The target is a methyltransferase domain protein from Bacteriovorax sp. DB6_IX.

Target sequence: MDQRFDIFVDSHLLHCLGSLKSVQEYLLKLKSVARPGARIIIETMVISKGLLKSDSMCRDDGYIIKDLLGVGRRIIFDGRFIENLVLKLGFRIDYLNFPVGAKFVLDGKRVESLESDPDVIQLILRIP

Starting binder sequence: QLEEEGLDDPNAVRPVIIPNPDGDPEHVVLLAVGVTPANLAEVEELLRRTGLRADFVRVVKEVLREELRRR

Co-folded model of the target and the binder:
């Protein structure tokens, strides 16, 4: 079936892709199958102050990769880095928010969030 | 990979679920072919089931409604 899509909803999938290359390939794939003017709705992990204090890896690259035993790999972006990344890939940004106090629980077995858990970014991208 | 209901209905929402690498079944990429006044309620119900935060669901619903008004 040859379909073109108006709306994509990424509910917590992007941070599971495990590498910058995979994230880039994923976003470009969505762009390739979308109608012009389509929107991509994303809610995903971003680096929090607490996470940065607890992780010494790759801070200068604008993201952190965490390999969580029994859960899987996560890629967690600096908020400014992912904003610039989507712009570089040719998207427009219709909405950007960091909801105050919102957290992902990085270890999927915990109920309560920790200061060291990632924050949340909410994006709505437009495909020009 | 498609969960399809109402294939004979031109206004049917046709979600595509892309499994995440860790196998978590609650991660969803929701895809809709043409959001229309006739299918808006169904699209909004699917949004509620995606796991997005409620504050973001409200924002997305307004975006969809604005898009239909623009047409």
């Amino acid at each position: 079936m040859d379909q073109r899509f108006d709306i994509f909803v990424d509910s917590h999938l992007l941070h599971c892709l495990g590498s910058l290359k995979s994230v880039q390939e994923y976003l470009l794939k969505l762009k390739s199958v979308a109608r012009p003017g389509a929107r991509i709705i994303i809610e995903t992990m971003v680096i929090s102050k607490g996470l940065l204090k607890s992780d010494s890896m790759c801070r200068d690259d604008g993201y952190i990769i965490k390999d969580l035993l029994g859960v899987g790999r996560r890629i967690i972006f600096d908020g400014r880095f992912i904003e610039n990344l989507v712009l570089k890939l040719g998207f427009r940004i219709d909405y950007l928010n960091f909801p105050v106090g919102a957290k992902f629980v990085l270890d999927g077995k915990r109920v309560e969030s920790l200061e060291s858990d990632p924050d949340v970014i909410q994006l709505i991208l437009r495909i020009p | 990979q498609l969960e399809e209901e109402g294939l004979d209905d031109p206004n049917a929402v046709r979600p595509v679920i892309i499994p995440n690498p860790d196998g978590d079944p609650e991660h969803v990429v929701l895809l809709a072919v043409g959001v229309t006044p006739a299918n808006l309620a169904e699209v909004e119900e699917l949004l509620r089931r995606t796991g997005l935060r409620a504050d973001f669901v409200r924002v997305v619903k307004e975006v969809l409604r604005e898009e239909l008004r623009r047409r």

All structures here are computed, and each reported effect comes from a model's assessment of the interface rather than from measurement.

## Candidate 1: E4Y+A32R

Binder E4, in a loop, has no steady target contact, and A32, on the second strand, grazes target F5 and I7. Against the starting design, predicted binding is about a tie. Y4 finds no partner, while R32 packs on target F5 in a shifted pose, where contacts gained and lost may cancel. The starting design remains the running best.

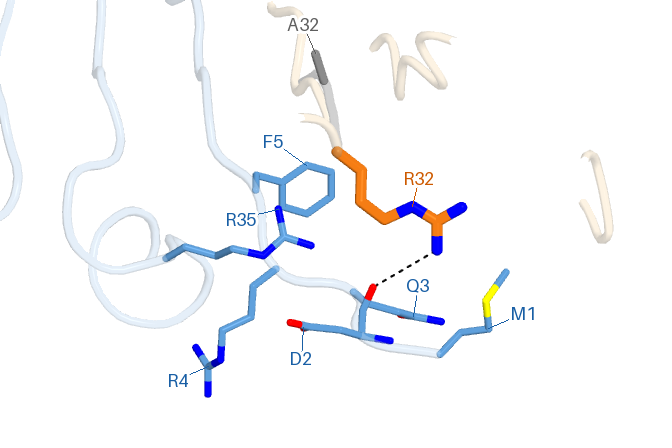
A32R near target R4, F5 and R35, with the old side chain gray, the new one orange and target residues blue. Each close-up shows one of several predicted models, with close polar atoms joined by dashes; the text goes by what most predictions agree on, which may be fewer bonds.

## Candidate 2: V28A+L31R

On the binder's second strand, V28 brushes target S11, and L31 brushes I7 and F8. The resulting binder is predicted to be looser than the running best and is dropped. Both new residues keep those faint contacts. Arginine may suit the nonpolar surroundings poorly, though its effect is not isolated.

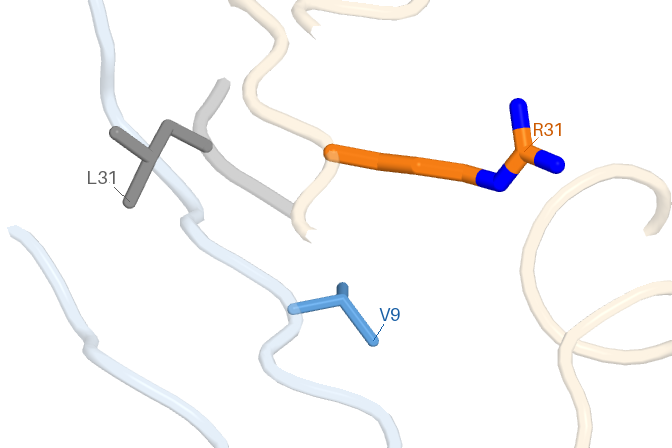
L31R near target V9, with the old binder laid onto the new pose.

## Candidate 3: L47G+R71Q

Binder L47, in the first helix, packs on target V9. The terminal R71 forms a salt bridge with target D6, close to the like-charged R35. The variant is expected to lose much of its affinity and is discarded. No reliable pose emerges. Glycine removes a hydrophobic side chain and destabilizes helices, making it the likelier cause, especially as candidate 1 tolerates losing the salt bridge.

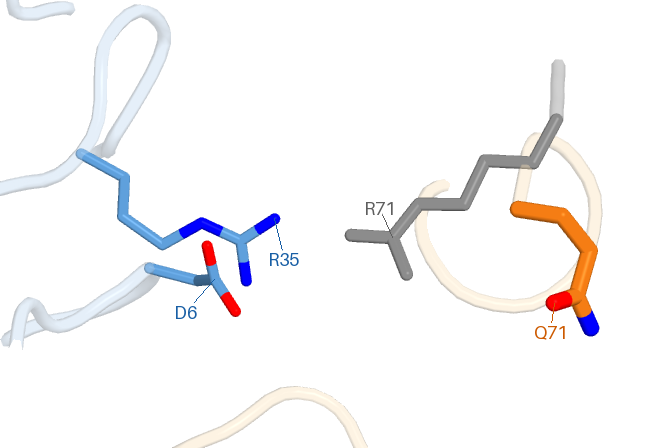
R71Q near target D6 and R35.

## Candidate 4: V16M+P21L

Binder V16, on the first strand, packs on target F5, while loop residue P21 has no lasting contact. The computed verdict on binding is steady, and neither replacement is kept. M16 leaves F5 and L21 reaches target L13, perhaps an even exchange of hydrophobic contacts.

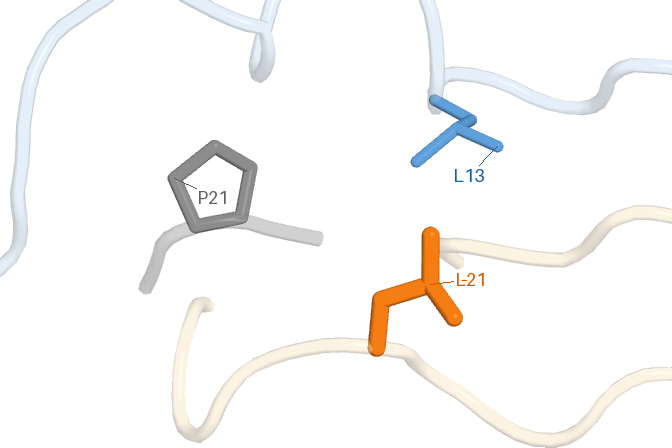
P21L near target L13, with the old binder laid onto the new pose.

## Candidate 5: R14K+R70N

Binder R14, on the first strand, has no steady partner, and R70, in the second helix, lies near the like-charged target R126. In short, the model predicts little change, so the running best stands. Neither new residue holds a contact, which suggests that the repulsion removed is minor.

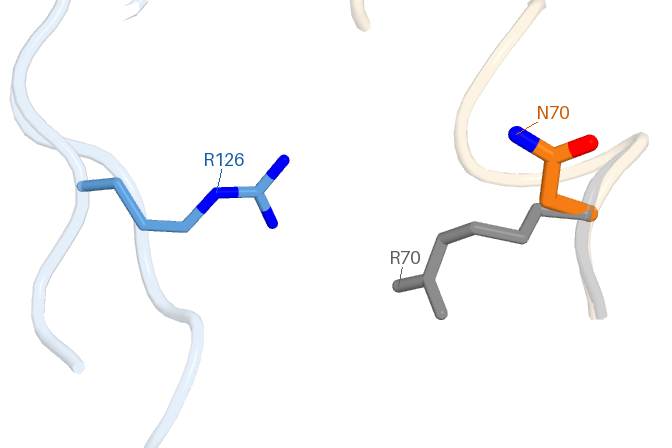
R70N near target R126.

## Candidate 6: P21M+L47S

Binder P21 makes no regular contact, whereas L47 rests on target V9. Predicted binding strongly favors the running best, which stays. The model cannot place the variant with confidence. Position 21 accepts leucine in candidate 4, so suspicion falls again on losing L47, which may support the binder's fold as well as the interface.

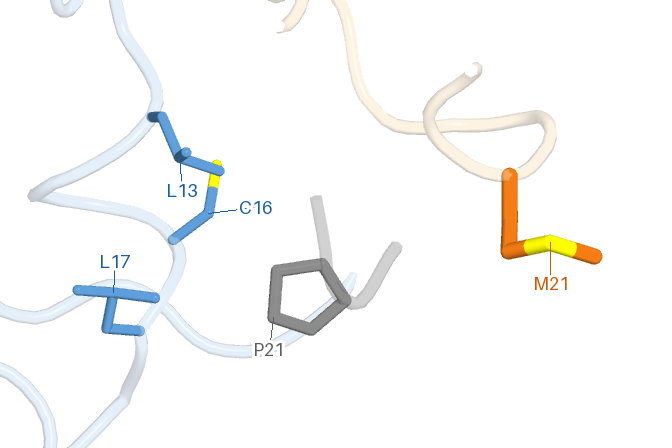
P21M near target L13, C16 and L17, with the variant laid onto the earlier pose.

## Candidate 7: L30M+F56H

Binder L30, on the second strand, skims target F8 and V9. F56, in the second helix, packs against target I41, I42, E43, Y95, Q122 and I124. This binder is modelled as far looser and is set aside. Its pose is uncertain. Polar histidine plausibly suits that largely hydrophobic patch badly, although L30M may contribute.

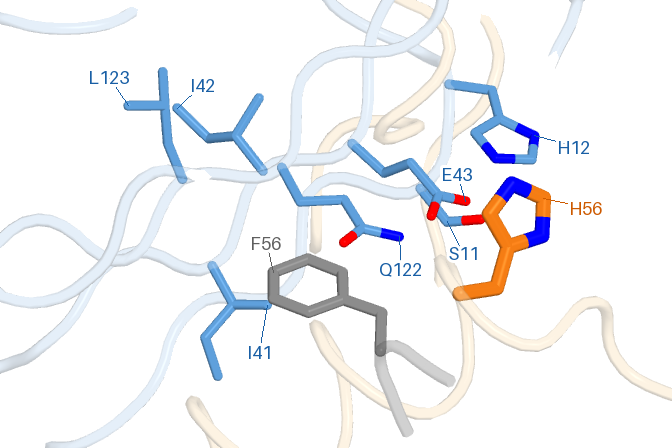
F56H near target I41, I42, E43 and Q122, with the variant laid onto the earlier pose.

## Candidate 8: V29K+V35I

Binder V29, on the second strand, packs on target L13, and loop residue V35 makes a backbone hydrogen bond to target D6. The variant is predicted to gain affinity and becomes the running best. K29 retains L13, pairs backbone to backbone with target S11 and hydrogen bonds to the H12 backbone. I35 keeps its bond and adds packing on target I7. Together they appear to secure both ends of the strand.

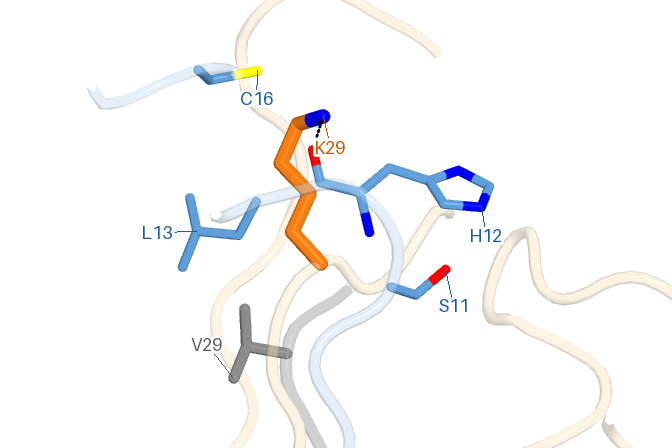
V29K near target S11, H12 and L13, with the old binder laid onto the new pose.

## Candidate 9: K29R+L52Q

Binder K29 engages target S11, H12 and L13. Loop residue L52 packs on target V9, S11 and E43, with a backbone hydrogen bond to S11. The predicted verdict is much worse binding, and both replacements are rejected. The pose shifts, R29 keeps only the backbone pairing, and Q52 only hydrogen bonds to S11. Lost packing at either position could explain the decline.

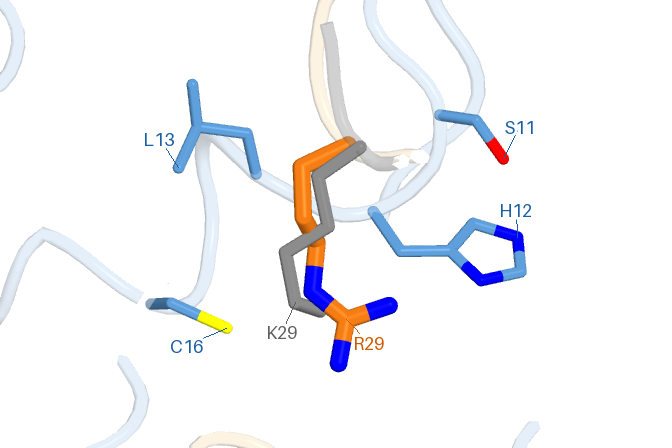
K29R near target S11, H12 and L13.

## Candidate 10: L31R+R53N

In the running best, binder L31 pairs with the backbone of target V9 and packs on it. Loop residue R53 makes a backbone hydrogen bond to target E43 and lies against E43, P99 and A102. In brief, weaker binding is expected, and the candidate is dropped. Both hydrogen bonds survive but both residues lose their packing, suggesting that backbone bonds alone are not enough.

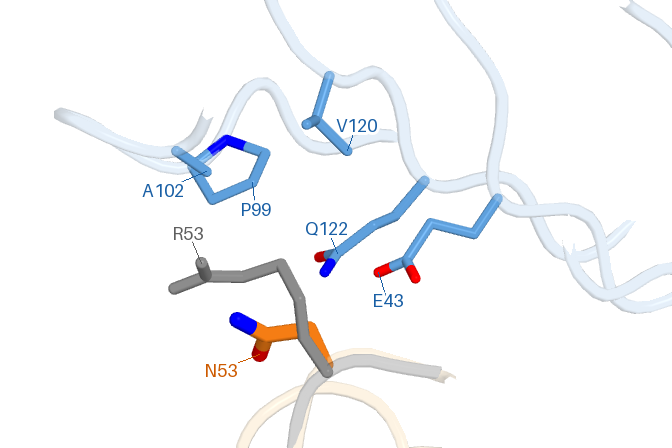
R53N near target E43, P99 and A102.

## Candidate 11: G34Q+I35V

Binder G34, late in the second strand, grazes target R4, F5 and D6, while I35 bonds to D6 and packs on I7. Computed binding is level with the running best, which is retained. Q34 hydrogen bonds to the target's R4 backbone, and V35 keeps both contacts. This hints that V29K matters more in candidate 8, although Q34 could mask a loss.

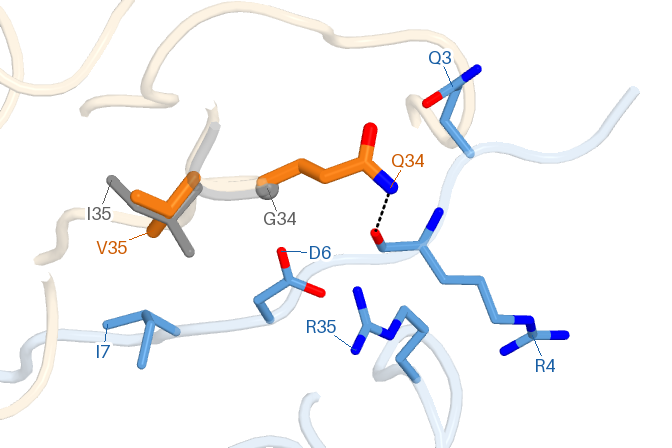
G34Q+I35V near target R4, D6 and I7.

## Candidate 12: L31R+I35V

Binder L31 pairs with and packs on target V9, and I35 contacts target D6 and I7. This binder is predicted to hold more loosely and is not kept. V35 preserves its contacts, but R31 again loses the packing on V9. All three candidates containing L31R fare worse, implicating a charged side chain on this hydrophobic stretch.

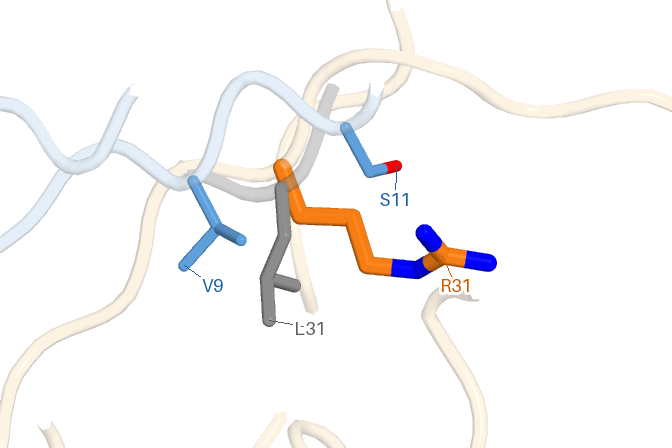
L31R near target V9 and S11.

## Candidate 13: R14I+G34Q

Binder R14 lightly touches target F5, and G34 skims target R4, F5 and D6. The variant is expected to keep about the same affinity, leaving the running best unchanged. I14 packs on F5 and Q34 hydrogen bonds to target R35. The contacts do not explain why these additions bring no gain.

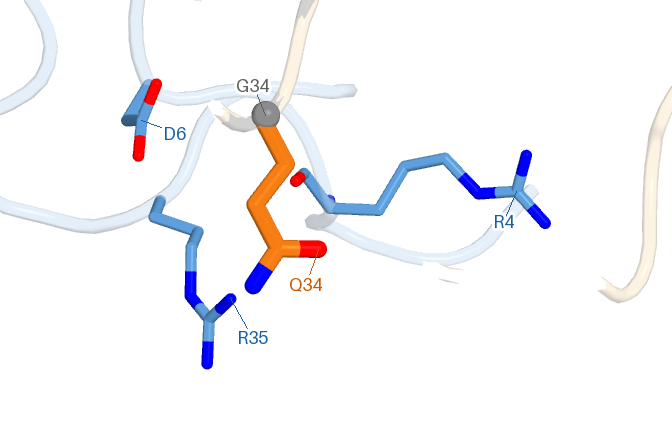
G34Q near target R4, D6 and R35.

## Candidate 14: G34N+F56M

Binder G34 has only glancing contacts, while F56 covers the patch around target I41, Y95 and I124. The modelled verdict is improved binding, and this becomes the running best. N34 hydrogen bonds to target R35 and the backbones of R4 and D6, and packs on F5 and D6. Asparagine, shorter than glutamine, may fit this site more closely. M56 remains hydrophobic but packs only on target I41, E43 and Q122, and several binder contacts with target V9 fade. N34 is the more apparent source of the gain, but neither replacement is tested alone.

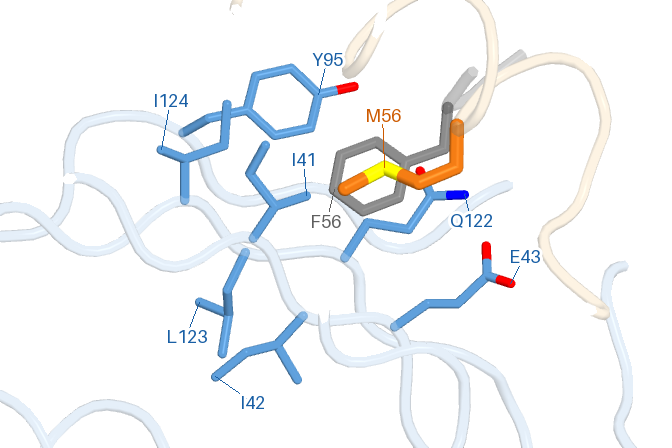
F56M near target I41, E43, Y95, Q122 and I124.

## Candidate 15: V16L+V59E

Binder V16 now lacks a steady contact, and V59, in the second helix, packs on target I124. The short answer is no predicted change, and neither replacement is carried forward. L16 grazes target F8, L30 and V33, while E59 packs on target Y95. Position 59 may be exposed enough to tolerate a charge.

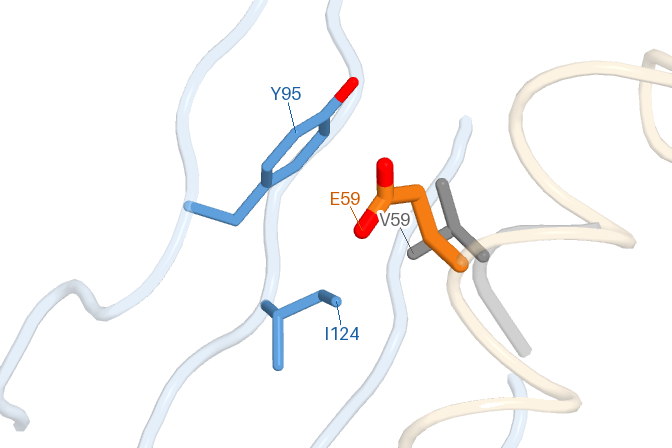
V59E near target Y95 and I124.

## Candidate 16: P19A+R70K

Neither binder P19, in a loop, nor helical R70 holds a steady contact in the running best. Predicted binding is roughly a draw, so the running best stays. A19 packs on target L13, while K70 approaches the like-charged target R39 and R126, effects that may be small or offsetting.

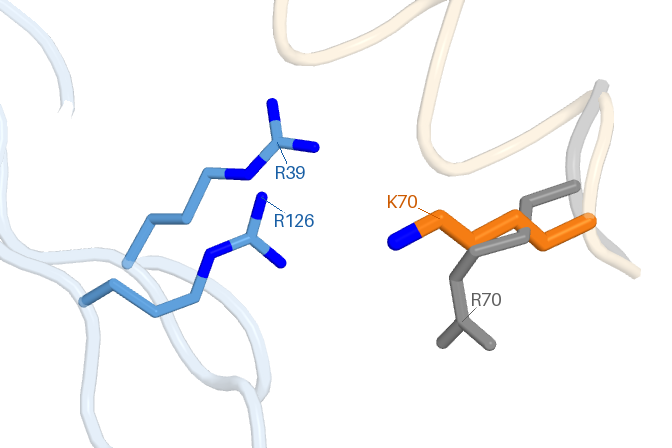
R70K near target R39 and R126.

## What the target wants

The best design overall is candidate 14, carrying V29K+G34N+V35I+F56M. It has a confidently modelled interface and is predicted to bind far better than the starting design.

Final binder sequence: QLEEEGLDDPNAVRPVIIPNPDGDPEHVKLLAVNITPANLAEVEELLRRTGLRADMVRVVKEVLREELRRR

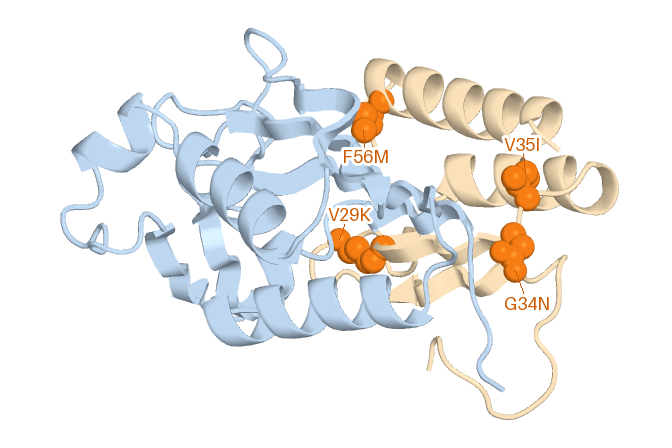
The final complex, with the target pale blue, the binder pale orange and side chains that differ from the start as orange spheres.

The predictions favor a binder strand that pairs with the target's backbone from D6 to S11, held at its ends by hydrogen-bonding side chains, K29 and N34. Along this stretch they favor leucine at binder position 31 and isoleucine or valine at 35, against target I7.

They also favor keeping binder L47, L52 and R53, the last lying against target E43, P99 and A102, and a sizeable hydrophobic residue, methionine or phenylalanine, at 56 over target I41. Binder positions 14, 16, 19, 59 and 70 appear tolerant.

The replacements to avoid, with the caution that each is seen only in pairs, are arginine at binder position 31, glycine or serine at 47, and probably histidine at 56. K29R, L52Q and R53N, which each give up packing, are also suspect.